# Side-chain swaps in a minibinder against ribosome-recycling factor

The starting design was a 66-residue minibinder that set two helices and their connecting loop against ribosome-recycling factor from *Buchnera aphidicola*. All structures and binding outcomes described here were computed, and none was measured experimentally.

Target sequence: MMDNFKKDVENQMYKCVKNFKKKICGLHLGKVSPSLIEGICIEYYGSITPIKQLANITVENSCTLKLSIFDHTLTKIVEKAIIQSNLGLNPIVHGNYIRIVMPYVTEEKRKKIFIFIKQQAENNRVAIRNIRRCANETLKKYVQDKIIDKDLERIVHNEIQKLTNFYINKVNIILSNKELEVMKV

Starting binder sequence: SKAEEAEAFLPLIDIYLDLSEALNAKRIFGEEFRPENYPFGDYSEEELQELFDEADRLIDEYFERQ

The predicted pose of the binder on its target:
Amino acid sequence: MMDNFKKDVENQMYKCVKNFKKKICGLHLGKVSPSLIEGICIEYYGSITPIKQLANITVENSCTLKLSIFDHTLTKIVEKAIIQSNLGLNPIVHGNYIRIVMPYVTEEKRKKIFIFIKQQAENNRVAIRNIRRCANETLKKYVQDKIIDKDLERIVHNEIQKLTNFYINKVNIILSNKELEVMKV
Amino acid sequence: SKAEEAEAFLPLIDIYLDLSEALNAKRIFGEEFRPENYPFGDYSEEELQELFDEADRLIDEYFERQ
């Protein structure tokens, strides 16, 4: 019975963090860098091979990545792999080159938008703490209704606190990673 | 009302970024630009610039009100 209660509380906190992550990680605010796509892989001669080994990846200007594919027969395969990576990228093939254009965002605008993202992270942490508060109120009612005793309430309360700390830390990590992206030279 | 403003601000950021991307792509790719690849791809360069300038202004206004 308490196992299902704890699983439900964790699922609520998980969804809260997942929704925040989805909203924030889709905002491409950082400077264009080859590292954005270096981890994408294709099958090449029976091996799973990163595209950074199959192409020269350069920043052509402040908002364009250019991939010069060494083996021209791989160009369409690499294009499809970039699309299927679900990074929200729109590659365009120019013969044996692939170009990816990104939004341009000034440093000043990126920093302002990051202030908003910090507030969204705080709102998410507050939502997680509210889930904890509601769960603790339910535990108190279970004791009043004699469904559980005080000793079990204390054990479950501590487990909910551990879940809270874990998911708040998840939010803090997501925010820290976005901050590094925004502030990267 | 502040909560409503914050809920509208994230979609505004998404629109701003999409307009910037489409505008940049149209200028960089020229005749090779593929409108179907961009949410605002069917707009002219002039229309994209006008929409981008408006979204940019609305973002600045949001932060001025905070």

Along helix 1, binder F9, L10, I13 and L17 covered a hydrophobic surface formed by target L27, L29, P103, I113 and F116. Binder S20 and N24 hydrogen-bonded to the target backbone, and A25, I28 and F29 gathered around target V101. The loop reached target N90 and H94. On helix 2, binder D56 and D60 faced target K109 and K112, while binder Y62 and F63 rested on target F116.

Each design was made from, and compared with, the best one so far, called the template. Swaps always refer to the binder.

## 1. D14N/L17I/D60P

The swaps D14N/L17I/D60P produced a large predicted loss and were discarded. The binder could not be placed reliably, so only the old contacts offered clues. Binder D60 had formed salt bridges with target K109 and K112, and proline both removes that charge and disrupts helices. It was a plausible culprit, though the other swaps may have contributed.

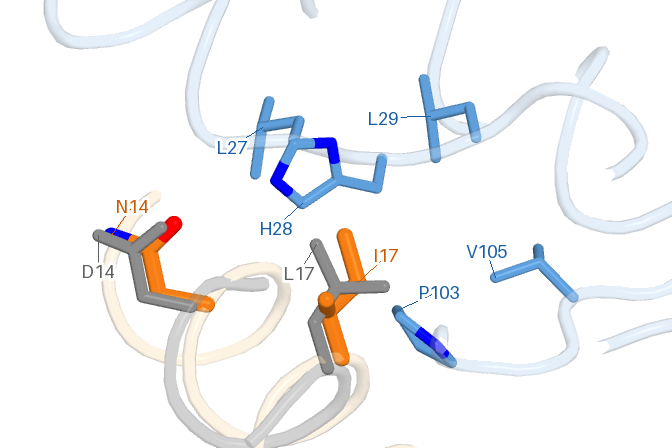
L17I and D14N near target L27, L29 and P103, with old side chains in gray, new ones in orange and target residues in blue. The close-ups each come from a single predicted structure, whose polar contacts are dashed; the text counts only contacts that most of the models share.

## 2. A6Q/E21Q

With A6Q/E21Q, predicted binding was stronger, and this design became the template. Binder A6 had only grazed the target, whereas the longer glutamine lay against target F116 and hydrogen-bonded to target N123. Binder position 21 exchanged a hydrogen bond with target N90 for one with the backbone of target V101. Unlike glutamate, glutamine can donate to a backbone carbonyl, but either swap could have supplied the gain.

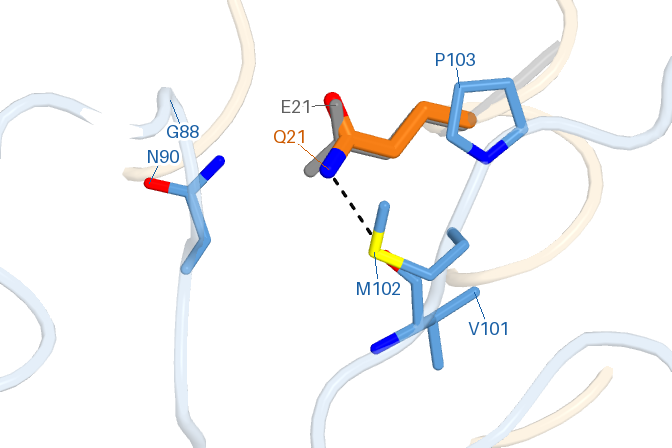
E21Q beside target N90, V101, M102 and P103.

## 3. L10M/N37K

L10M/N37K was predicted to stabilize the complex, and both swaps were carried forward. Binder M10 stayed on target L27 and F116 but left target K23. Binder K37 kept its backbone hydrogen bond to target N90 and added contact with target I92, which suits lysine's long aliphatic stem. That packing may have helped, although binder E32 lost its hydrogen bond to target H94.

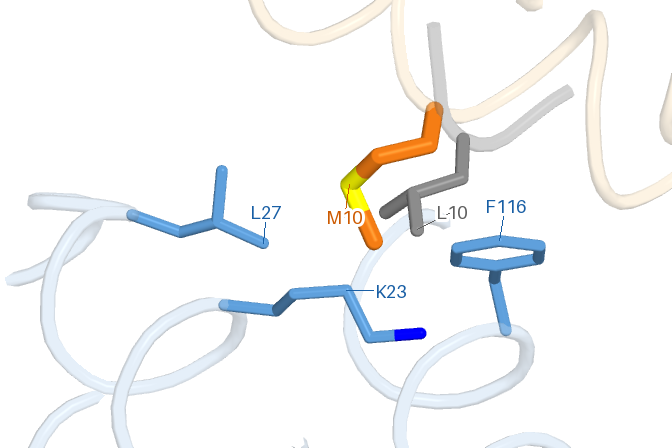
L10M among target K23, L27 and F116.

## 4. S20V/N24W

The S20V/N24W design was expected to be a much weaker binder and was set aside. Binder S20 and N24 had hydrogen-bonded to the backbone of target Y104 and M102, respectively. Valine still touched target P103 and Y104, and tryptophan met target C63, but those bonds disappeared. Hydrophobic bulk seemed a poor substitute for polar partners along this exposed backbone.

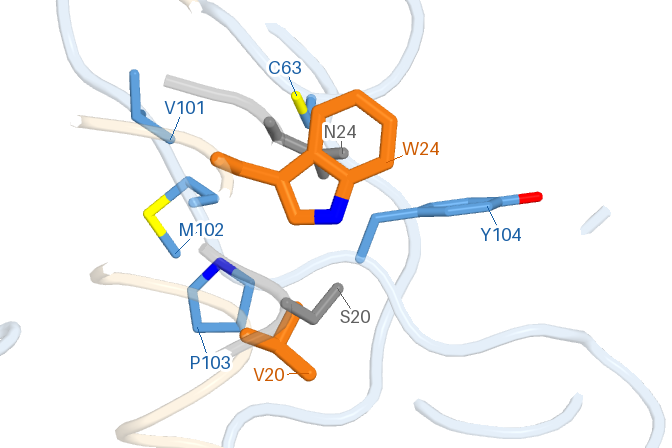
S20V and N24W with target C63, M102, P103 and Y104.

## 5. Y62I

Y62I weakened predicted binding, so the template kept its tyrosine. The ring had rested on target F116, while isoleucine found no lasting contact, and neighbouring binder F63 also came away from that target residue. The shorter, branched side chain probably lacked the reach to hold this end of helix 2 in place.

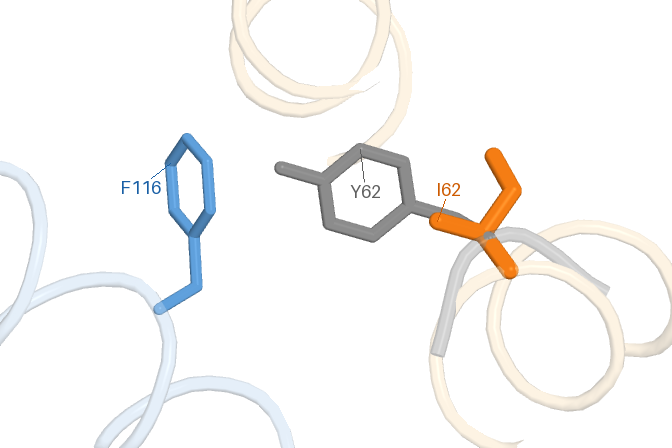
Y62I next to target F116.

## 6. L17Y/K37R

L17Y/K37R left predicted binding essentially unchanged and was not retained. Tyrosine gave up target L29 but reached target H28, V105 and I113, hydrogen-bonding to the histidine's backbone. Arginine formed a salt bridge with target E79 and bonded to the backbone of target P91, while the bond to target N90 was lost. A richer set of contacts thus brought no evident advantage.

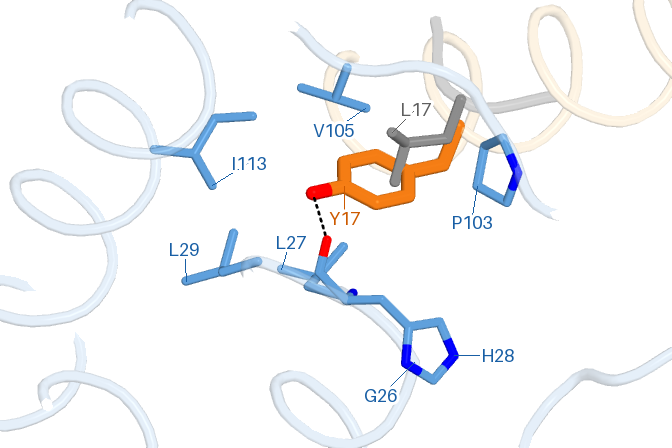
L17Y surrounded by target L27, H28, P103, V105 and I113.

## 7. Y16E/S20I

Predicted binding was far weaker after Y16E/S20I, and the template stood. No dependable bound arrangement emerged. Binder Y16 had lain across target V105 and K109, and glutamate would offer little of that nonpolar surface. Isoleucine could not reproduce the hydrogen bond from binder S20 to the backbone of target Y104. Either change might have been responsible.

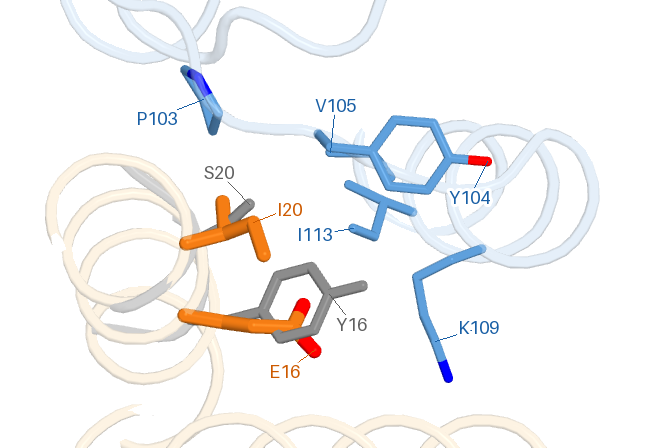
Y16E and S20I laid onto the template's pose, near target P103, Y104, V105 and K109.

## 8. Y16T/A25Q/K37A

Y16T/A25Q/K37A was predicted to destabilize the complex severely and was dropped. The binder's position was again uncertain. Threonine removed the ring from target V105 and K109, glutamine may have crowded target V101, and alanine lacked the stem that had reached target I92. Both designs lacking binder Y16 fared badly, which suggested a role for it without isolating one.

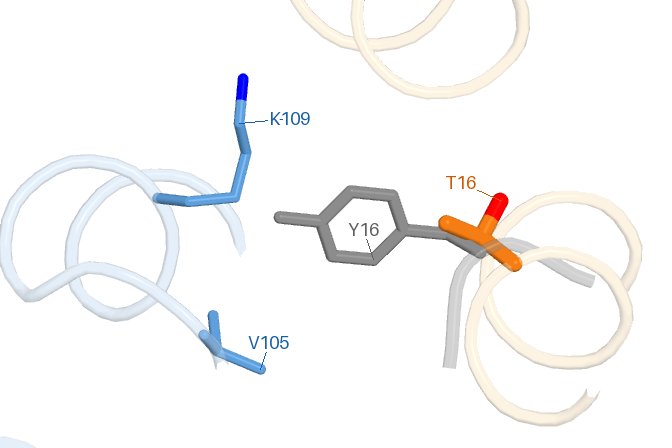
Y16T superimposed on the template's pose, beside target V105 and K109.

## 9. D14E/E32I

D14E/E32I gave a large predicted loss and went no further. No convincing placement was found, yet binder D14 had only brushed target L27, and binder E32 had been similarly peripheral to target H94 and R99. The contacts did not explain the result.

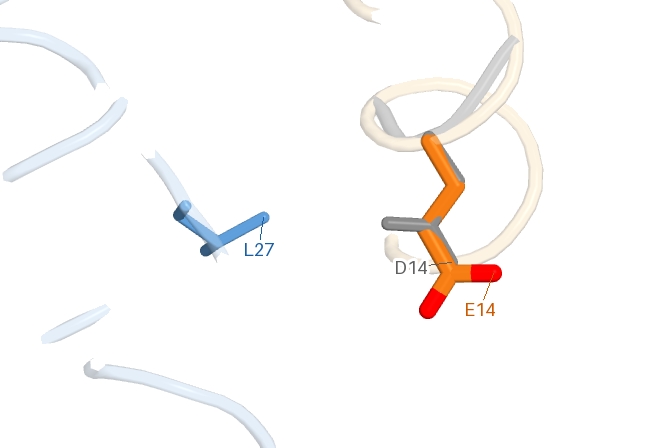
D14E laid onto the template's pose, near target L27.

## 10. D56S

D56S made no appreciable difference to predicted binding, and aspartate stayed in the template. Serine replaced the salt bridge and backbone hydrogen bond to target K109 with a hydrogen bond of its own. A neutral polar group apparently sufficed, perhaps because binder D60 still supplied negative charge nearby.

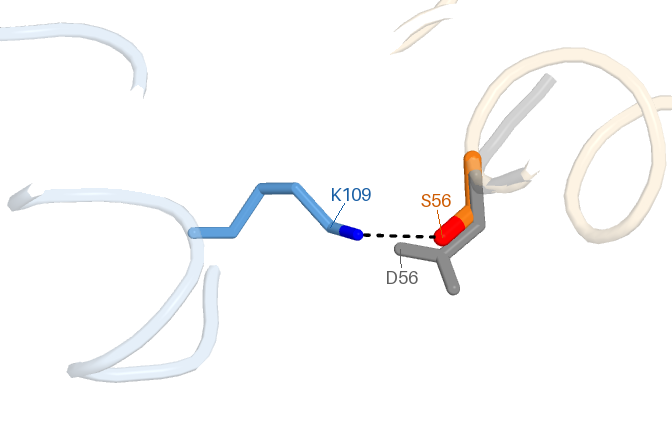
D56S facing target K109.

## 11. Y38F

The Y38F design was expected to bind about as well as the template and was not adopted. Tyrosine had skimmed target N90, I92 and V101, whereas phenylalanine settled against the isoleucine. The hydroxyl therefore seemed dispensable at this loop position.

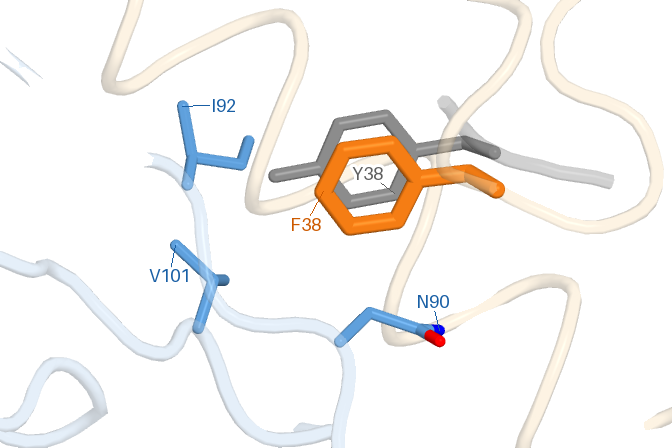
Y38F near target N90, I92 and V101.

## 12. P11R

P11R brought a predicted gain and entered the template. Neither side chain made sustained contact with the target. Elsewhere, binder E32 regained its hydrogen bond to target H94, and binder M10 lost contact with target L27. The benefit was probably indirect: replacing proline restores a backbone NH and may have made helix 1 more regular.

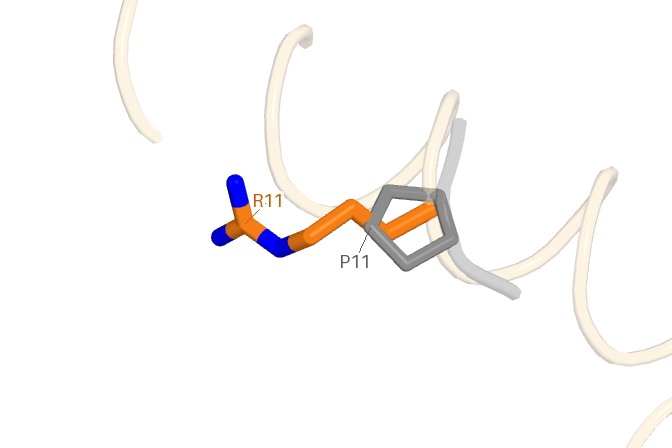
P11R, with no target residue close enough to be drawn.

## 13. L17I/Q21P

L17I/Q21P made predicted binding much weaker, and neither swap was kept. Isoleucine retained leucine's contacts with target L27, L29 and P103. Proline, however, could not make glutamine's hydrogen bond to the backbone of target V101, and binder N24 lost its bond to target M102. Distortion of helix 1 by proline was a reasonable explanation, although L17I had also been part of the large loss in design 1.

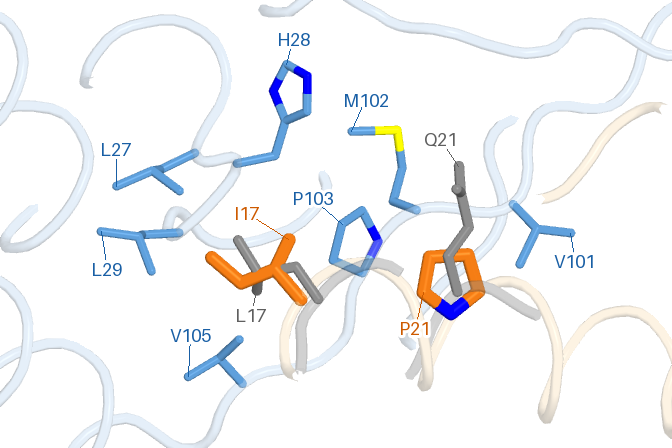
L17I and Q21P with target L27, L29, V101, M102 and P103.

## 14. F9M/L17F/F29L

F9M/L17F/F29L was expected to be a stronger binder and became the template. Binder F17 kept leucine's partners and extended to target V105 and I113. Binder M9 remained on target F116, while binder L29 held target R99 and V101 but released target I92 and H94. Fuller packing at position 17 may have helped, since phenylalanine, unlike tyrosine in design 6, preserved contact with target L29. None of these swaps was tested alone.

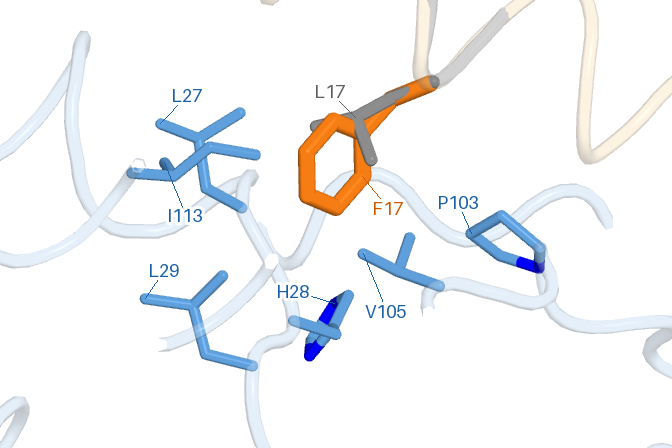
L17F among target L27, L29, P103, V105 and I113.

## 15. N24H/F63Y

N24H/F63Y led to a large predicted loss, leaving the template in place. Histidine lay against target Y104, abandoning asparagine's contact with target V101 and its bond to the backbone of target M102. Tyrosine bonded to the backbone of target K112 but left target F116. These losses echoed designs 4 and 5, so both may have mattered.

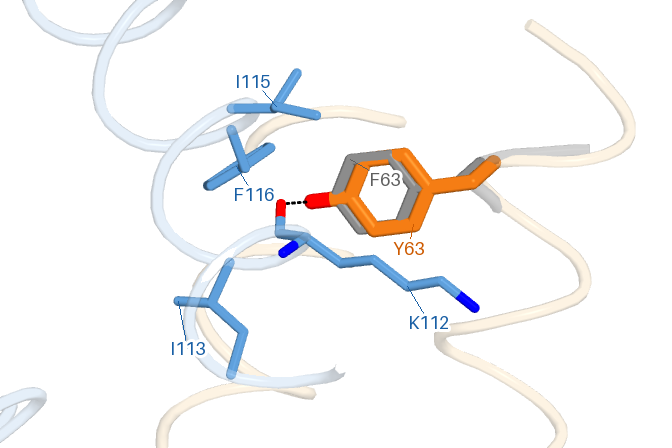
F63Y beside target K112, I115 and F116.

## The best design and what the predictions favored

Design 14 was the best overall, with far stronger predicted binding than the start and a confidently modelled interface. It carried A6Q/F9M/L10M/P11R/L17F/E21Q/F29L/N37K.

Final binder sequence: SKAEEQEAMMRLIDIYFDLSQALNAKRILGEEFRPEKYPFGDYSEEELQELFDEADRLIDEYFERQ

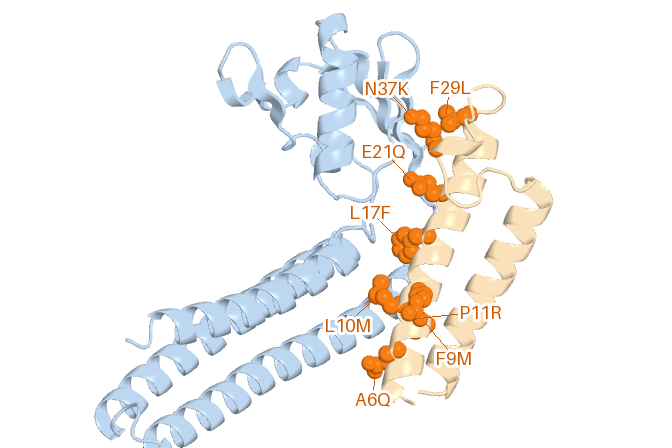
The final complex, with the target in pale blue, the binder in pale orange and side chains that differ from the start as orange spheres.

The predictions favored hydrophobic side chains at binder positions 9, 10, 13, 16 and 17, covering target L27, L29, P103, V105, I113 and F116. Aromatic binder Y62 and F63 completed that cover, and binder A25, I28 and L29 enclosed target V101. They also favored polar residues at binder positions 20, 21 and 24, where serine, glutamine and asparagine bonded to the target backbone between V101 and Y104. At the edges, binder Q6 reached target N123 and binder D60 paired with target K109 and K112, while positions 56 and 38 tolerated serine and phenylalanine.

The predictions disfavored designs that put proline into a helix, placed bulkier residues at binder position 20 or 24, or removed the ring at 16 or 62. The unexplained loss with D14E/E32I also argued against assuming that peripheral residues were free to change.